The target is a tetratricopeptide repeat protein from Endozoicomonas. Repeats of this family are pairs of helices that commonly serve as docking surfaces for other proteins. The binder is a 66-residue minibinder with two helices joined by a short loop.

Target sequence: MKRLIPLLFAVLLTGCAGSGQIAYISPSILGGGSPYSDRSDAVGTLLDQAWNAMAEDELSRAGSALSRAMRISPTDPSVYYLMAQLRKEQGQYDQARELAGRALSLGPNHGLKRQLNAFLANLG
Starting binder sequence: SYKAFLARIKYGIMGRIMSRIRADERELERVPPGSPRARELRREIAELERLLPRVDIIFAELRAAA

Helix 1 of the binder supplies most of the interface. Its Tyr11 lies against target residues Trp51, Met54 and Ala55 and hydrogen-bonds to Gln85 and Glu89. Nearby, Met18 rests on Pro35 and Trp51, and Ile9 on Leu30. Helix 2 adds charged pairs, such as binder Glu49 with target Arg114, and touches Asn122 through Pro53 and Ile57.

Every structure here is modelled, and every rise, fall or tie is a computed estimate, not a measurement. Whether any of these designs really binds is unknown. Each step is compared with the parent sequence, the leading design at that point.

## Step 1: R8K, I13V and E44Y

In helix 1, Arg8 shares a backbone hydrogen bond with target Ala55, and Ile13 grazes Ile29. In helix 2, Glu44 sits loosely near Ser19. The three substitutions together rank level with the parent sequence, which stays in place. Lys8 keeps the backbone bond, reaches Leu30 and forms a salt bridge with Glu56; Val13 rests on Ile29, and Tyr44 covers Ala17, Gly18 and Ser19. The contacts do not explain why these additions bring no predicted gain.

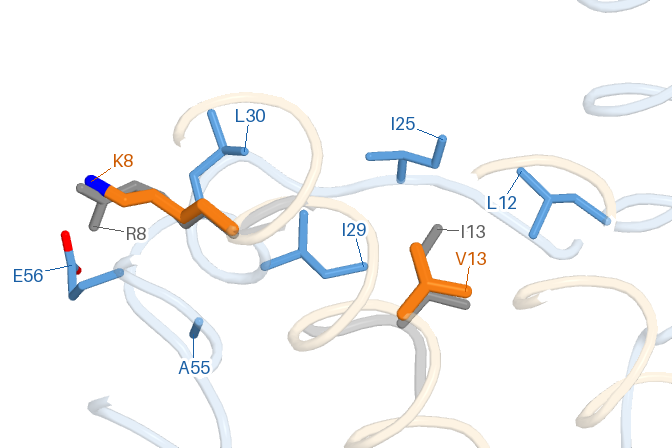
R8K and I13V near target residues Leu30, Ala55, Glu56 and Ile29, with the old side chains in gray, the new ones in orange and the target's residues in blue. Throughout, dashed lines are the polar contacts of just the one model drawn; the description keeps to bonds found in a majority of the models.

## Step 2: A7N, Y11F and G12Q

Ala7 lies on target Ala55, Tyr11 holds the aromatic and polar contacts described above, and Gly12 just reaches Ile29. This set comes out behind in the prediction, and the parent sequence stays. Phe11 keeps its neighbors but loses the hydrogen bonds to Gln85 and Glu89, since it has no hydroxyl. Asn7 bonds to the backbone of Met54, Gln12 finds no lasting partner, and the binder settles differently. The missing hydroxyl may contribute, but the set does not isolate it.

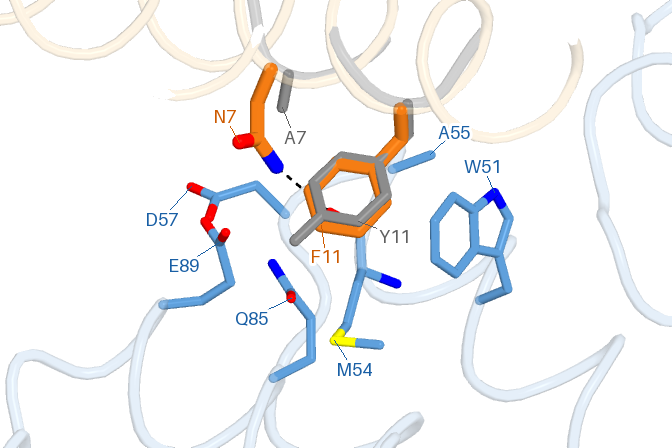
Y11F and A7N beside target residues Trp51, Met54, Ala55, Gln85 and Glu89, with the old binder laid onto the new pose.

## Step 3: Y11H, I13T and F59M

Tyr11 is exchanged again, along with Ile13, which grazes Ile29, and Phe59 in helix 2, which has no lasting target contact. The trio ranks worse, so nothing is carried forward. His11 still meets Trp51, Met54 and Ala55 but no longer reaches Gln85 or Glu89. Thr13 and Met59 make no steady contact, and the pose moves. The smaller ring at position 11 probably covers less of this surface, though its share of the loss is unknown.

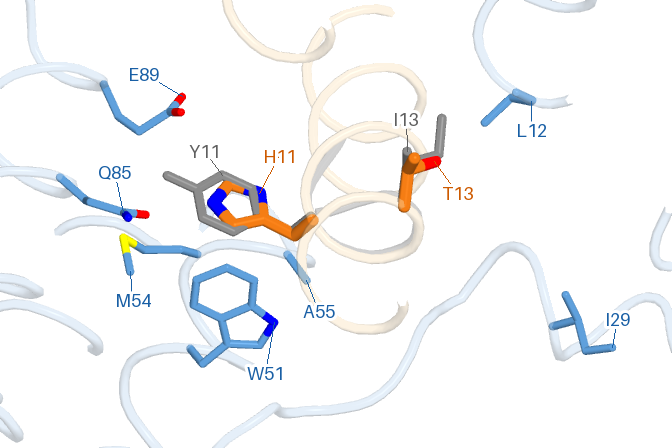
Y11H and I13T among target residues Ile29, Trp51, Met54, Ala55, Gln85 and Glu89.

## Step 4: I9T, G12N and R16E

These helix 1 residues face one stretch of the target: Ile9 lies on Leu30, while Gly12 grazes Ile29 and Arg16 rests on it. The outcome is a tie, and the parent sequence is kept. Thr9 loses Leu30, Asn12 gains Gly32, and Glu16 has only slight contact with Ser28, Ile29 and Gly32. Pro53 also leaves Asn122 as the pose moves. The original contacts here may each add little, or the changes may offset one another.

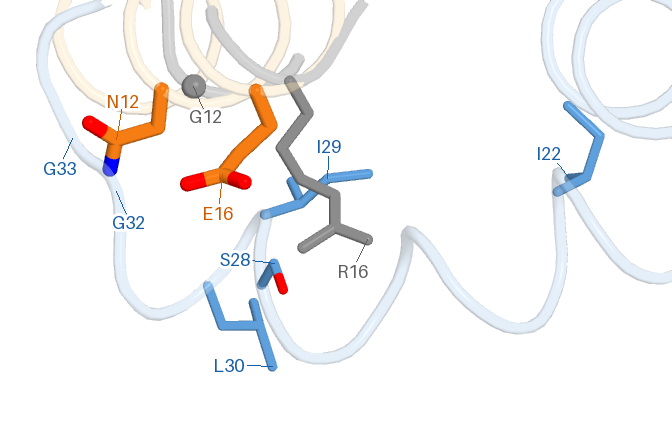
R16E and G12N near target residues Ser28, Ile29 and Gly32.

## Step 5: M18R

Met18, in helix 1, lies against target Pro35 and Trp51. This single substitution is predicted to bind more tightly, and M18R joins the parent sequence. Arg18 leaves Trp51, stays on Pro35, reaches Tyr81 and hydrogen-bonds to Tyr36 and Gln115. The likely reason is that a long, polar side chain can use the polar groups around Pro35, which methionine cannot. The pose also shifts, bringing Ala7 onto Asp57 and taking Arg16 off Ile29.

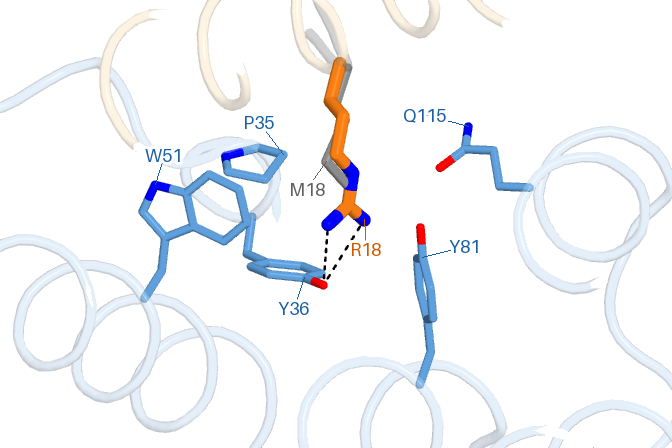
M18R with target residues Pro35, Tyr36, Trp51, Tyr81 and Gln115.

## Step 6: E25V, I45M and P53D

Glu25, late in helix 1, forms a salt bridge with target Arg114, which Ile45 of helix 2 only brushes. Pro53 lies on Asn122. Together the changes leave predicted affinity about where it was, and they are not adopted. Val25 gives up the charge pair for contact with His110 and Gly111, Met45 settles on Arg114, and Asp53 adds a hydrogen bond to Asn122. New contacts may compensate for the lost salt bridge.

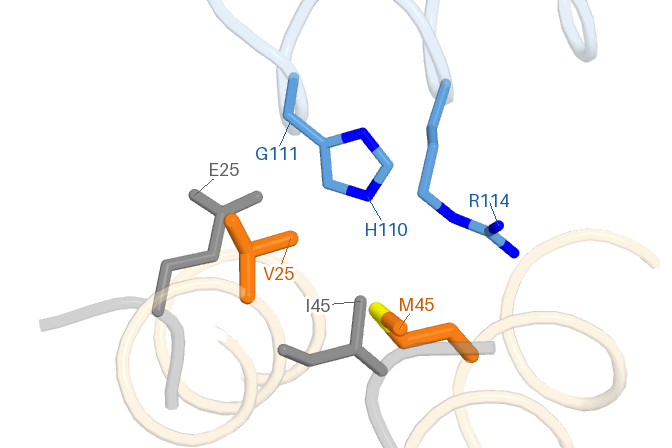
E25V and I45M around target residues His110, Gly111 and Arg114.

## Step 7: K3R, I9R and L51V

Lys3 sits near target Asp57 with little contact, Ile9 lies on Leu30, and Leu51 of helix 2 has no steady partner. The combination comes out ahead in the prediction, and all three substitutions are carried forward. Arg3 now rests against Asp57, an oppositely charged residue, which may help. Arg9 and Val51 show no lasting contact, while the unchanged Arg63 gains a salt bridge with Glu89. The separate contributions cannot be told apart.

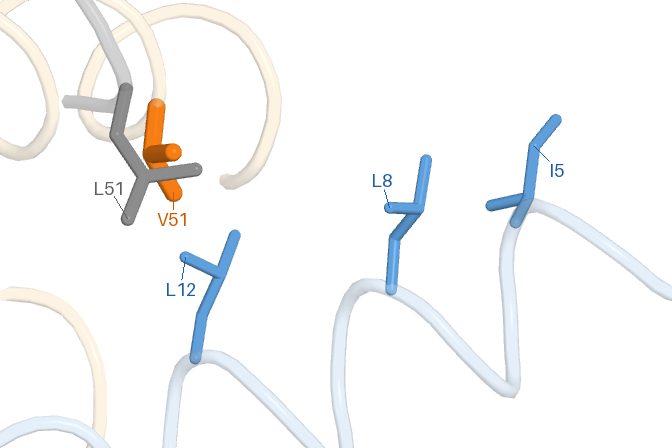
L51V near target residues Ile5, Leu8 and Leu12.

## Step 8: A4R, R16L and S19I

Ala4 lightly meets target residues Ala55, Glu56 and Asp57; Arg16 lies on Ile29; Ser19 skims Ser34 and Pro35. With all three replaced, the design ranks better, and the set enters the parent sequence. Arg4 lies along Glu56 and hydrogen-bonds to its backbone, Leu16 rests on Leu30, and Ile19 settles on Ser34. Greater reach at position 4 and more nonpolar surface at 16 and 19 plausibly help, as a group.

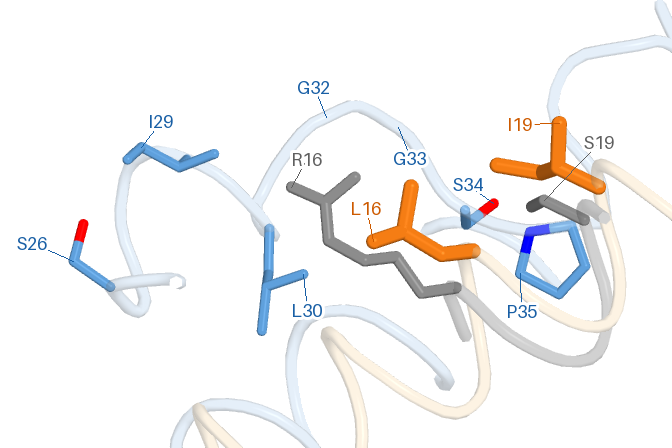
R16L and S19I with target residues Ile29, Leu30, Ser34 and Pro35.

## Step 9: Y11W, P53V and R54E

Tyr11 still holds its pocket and its bonds to Gln85 and Glu89, Pro53 touches Asn122, and Arg54 has no lasting contact. The new version ranks on a par with the parent sequence, which remains. Trp11 touches the same five residues, but its hydrogen bond is now from its backbone to Trp51. Val53 stays on Asn122, and Glu54 remains without a partner. A large aromatic surface may make up for the lost side-chain bonds.

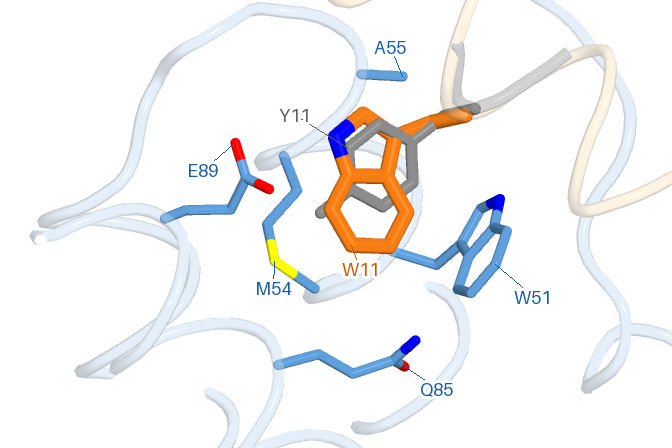
Y11W against target residues Trp51, Met54, Ala55, Gln85 and Glu89.

## Step 10: R4A, R18M and I19T

Two of these substitutions restore starting residues. Arg4 bonds to the backbone of Glu56, Arg18 lies on Pro35 and bonds to Tyr36, and Ile19 covers Ser34. Predicted affinity is lower, and the parent sequence stands. Ala4 and Thr19 keep only light contacts, while Met18 regains Trp51 but loses the Tyr36 bond. Losing polar reach at 4 and 18 is a likely cause, with the shares unresolved.

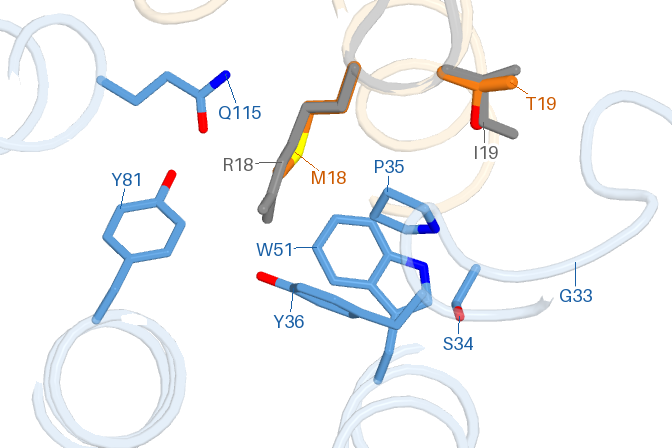
R18M and I19T beside target residues Ser34, Pro35, Tyr36 and Trp51.

## Step 11: R9K, Y11L and E25L

Arg9 has slight contact with target Ala23 and Leu30, Tyr11 fills its usual place, and Glu25 pairs with Arg114. This set falls far behind in the prediction and is dropped. Leu11 retains Trp51, Met54 and Ala55 but not Gln85 or Glu89; Lys9 has no steady contact, and Leu25 cannot form the salt bridge. Leucine offers neither an aromatic ring nor a hydroxyl, a plausible part of the large loss.

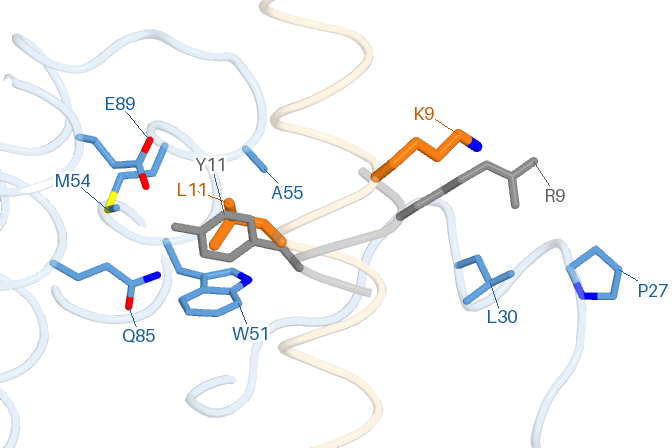
Y11L and R9K near target residues Leu30, Trp51, Met54, Ala55, Gln85 and Glu89.

## Step 12: Y11L, L52F and L62Q

Leucine returns at position 11, now with two helix 2 changes: Leu52 lies on target Gln115, and Leu62 on Cys16. The design is predicted to bind far more weakly, and the parent sequence is unchanged. The model finds no reliable placement, so the new contacts cannot be read. Loss of the aromatic ring may again matter, but either helix 2 substitution could share the blame.

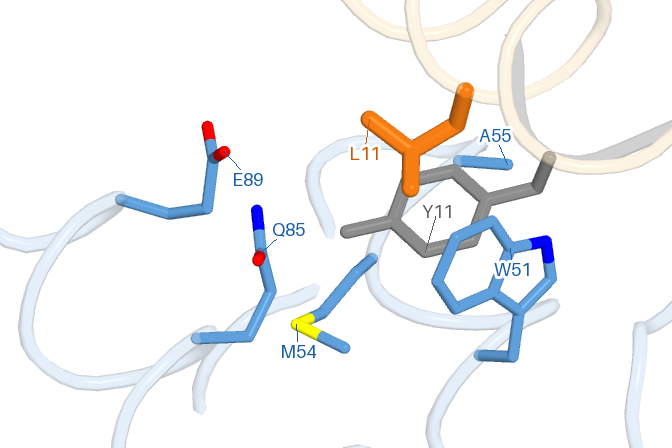
Y11L with target residues Trp51, Met54, Ala55, Gln85 and Glu89.

## Step 13: Y11F, G15I and E40R

Tyr11 is replaced alongside Gly15, which lightly meets target Pro35 and Trp51, and Glu40, which has no steady contact. The result ranks far worse and goes no further. Phe11 keeps most of its neighbors but loses both hydrogen bonds. Ile15 gains Gly33, Ser34, Pro35 and Trp51, yet Ile19 leaves Ser34, Leu52 leaves Gln115 and the Arg63 to Glu89 salt bridge disappears. The bulkier residue at 15 may disturb its surroundings.

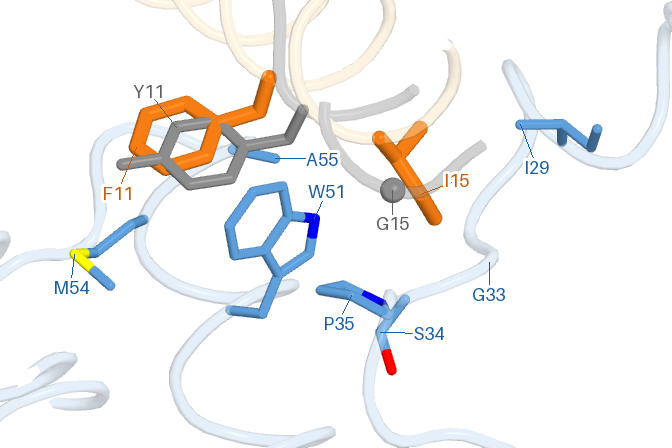
Y11F and G15I among target residues Gly33, Ser34, Pro35, Trp51, Met54 and Ala55.

## Step 14: Y11R, R18I and L52I

Here the polar contacts of Tyr11 and Arg18 are both at stake, along with Leu52 on target Gln115. The trio comes out behind, leaving the parent sequence as it was. Arg11 bonds to Gln85 and forms a salt bridge with Glu89, so polar contact alone does not seem to replace the aromatic ring. Ile18 gains Trp51 but loses Tyr36, Ile52 barely reaches Gln115, and Arg22 and Arg26 lose their salt bridges with Asp38.

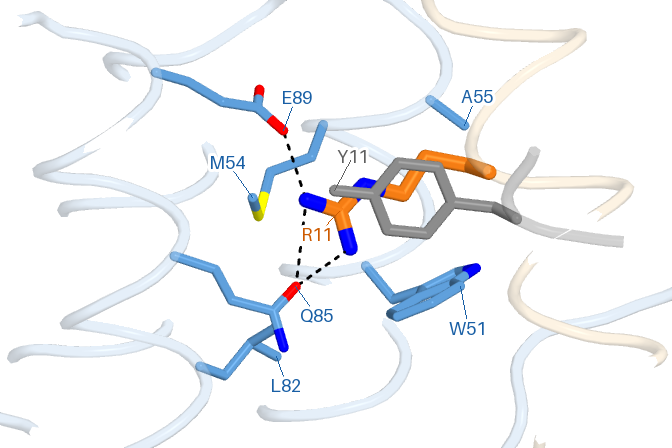
Y11R with target residues Trp51, Met54, Ala55, Gln85 and Glu89.

## Step 15: Y11K, E25L and R37Y

Tyr11 and Glu25 hold their familiar contacts, the latter a salt bridge with target Arg114; Arg37, at the start of helix 2, touches nothing steadily. Predicted affinity is far lower, and none of the three is kept. No dependable pose emerges, so there are no new contacts to interpret. Lysine carries a charge but no aromatic surface, which may suit the ground beside Trp51 poorly.

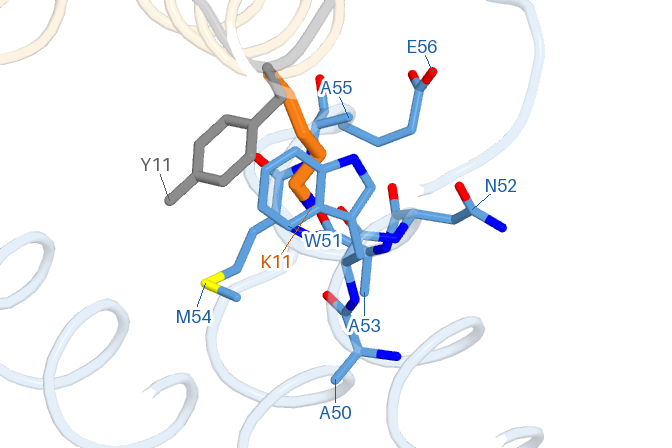
Y11K near target residues Trp51, Met54 and Ala55, with the variant laid onto the earlier design's pose.

## Step 16: E25S, L48I and P53D

Glu25 pairs with target Arg114, Leu48 lies on Ile5, and Pro53 on Asn122. The substituted design ranks worse, and the parent sequence holds. Ser25 and Ile48 have no lasting contact, Asp53 bonds to Asn122 through its backbone, and Leu52 leaves Gln115. Serine is too short and uncharged to replace the salt bridge, a possible factor alongside the lost nonpolar contacts.

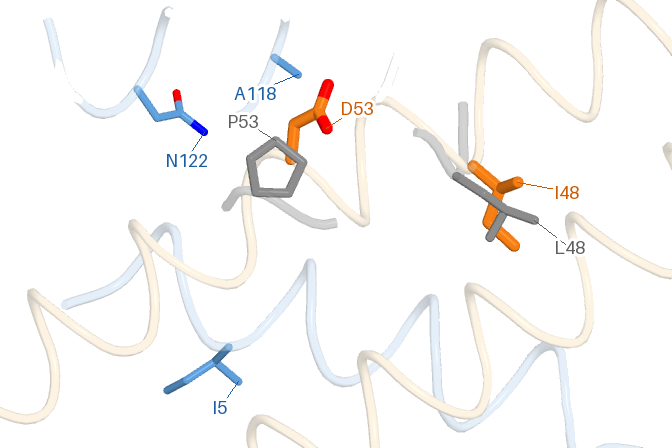
P53D and L48I with target residues Ile5, Ala118 and Asn122.

## Step 17: A7G, G15N and R18Q

Ala7 lies on target Ala55 and Asp57, Gly15 skims Pro35 and Trp51, and Arg18 joins Pro35 and Tyr36. The set is predicted to bind far more weakly and is not adopted. Gly7 only grazes Ala55, Asn15 gains Ser34, Pro35 and Trp51, and Gln18 stays on Pro35 without the Tyr36 bond. Glutamine's shorter, uncharged side chain may be a poor stand-in for arginine, but the pose also shifts and Ile19 and Arg26 lose their partners.

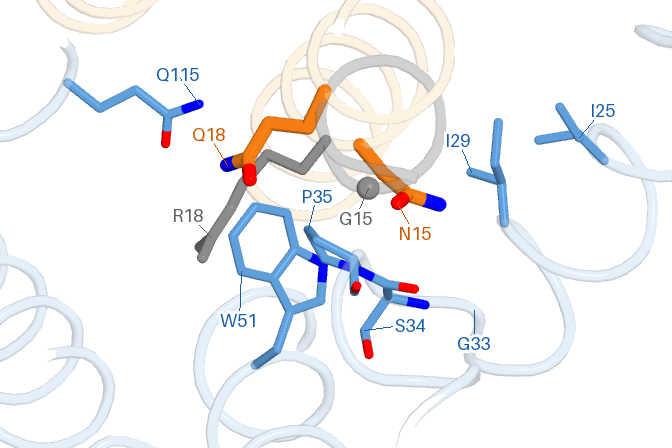
R18Q and G15N beside target residues Ser34, Pro35, Trp51 and Gln115.

## The design that stands

The overall best is the parent sequence completed at step 8, carrying K3R, A4R, I9R, R16L, M18R, S19I and L51V. Its predicted affinity is far higher than that of the starting design.

Final binder sequence: SYRRFLARRKYGIMGLIRIRIRADERELERVPPGSPRARELRREIAELERVLPRVDIIFAELRAAA

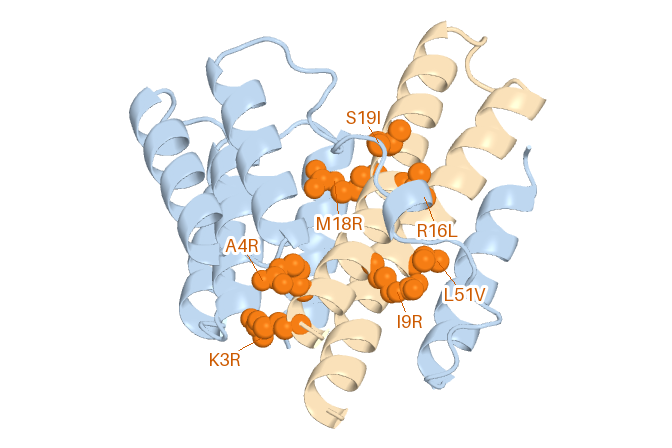
The whole final complex, with the target in pale blue, the binder in pale orange and the side chains that differ from the start as orange spheres.

## What this target wants from a binder

The predictions favor a large aromatic residue at binder position 11, against target Trp51, Met54 and Ala55. Tyrosine serves throughout, and tryptophan holds level. Sets containing phenylalanine, histidine, leucine, arginine or lysine there all fall behind, though each includes other changes.

Position 18 favors arginine, beside Pro35 and Tyr36. This is the one gain isolated to a single substitution, and sets replacing it with methionine, isoleucine or glutamine all rank worse. Arginines at 3 and 4 suit the acidic stretch at Glu56 and Asp57, while leucine at 16 and isoleucine at 19 suit Leu30 and Ser34. Those four arrive in groups, so their individual worth is less certain.

In helix 2, leucines at 48, 52 and 62 are sensibly kept against Ile5, Gln115 and Cys16; sets altering them lose ground. Glu25 can pair with Arg114, but valine is tolerated in one set, so that salt bridge does not look essential. Position 53 also accepts change in some sets.

What to avoid, with the same caution about shared changes, is trading the aromatic at 11 for an aliphatic or purely charged residue, removing arginine from 18, or altering the small residues Ala7 and Gly15. New contacts alone are no guarantee: several sets gain them and still fall behind.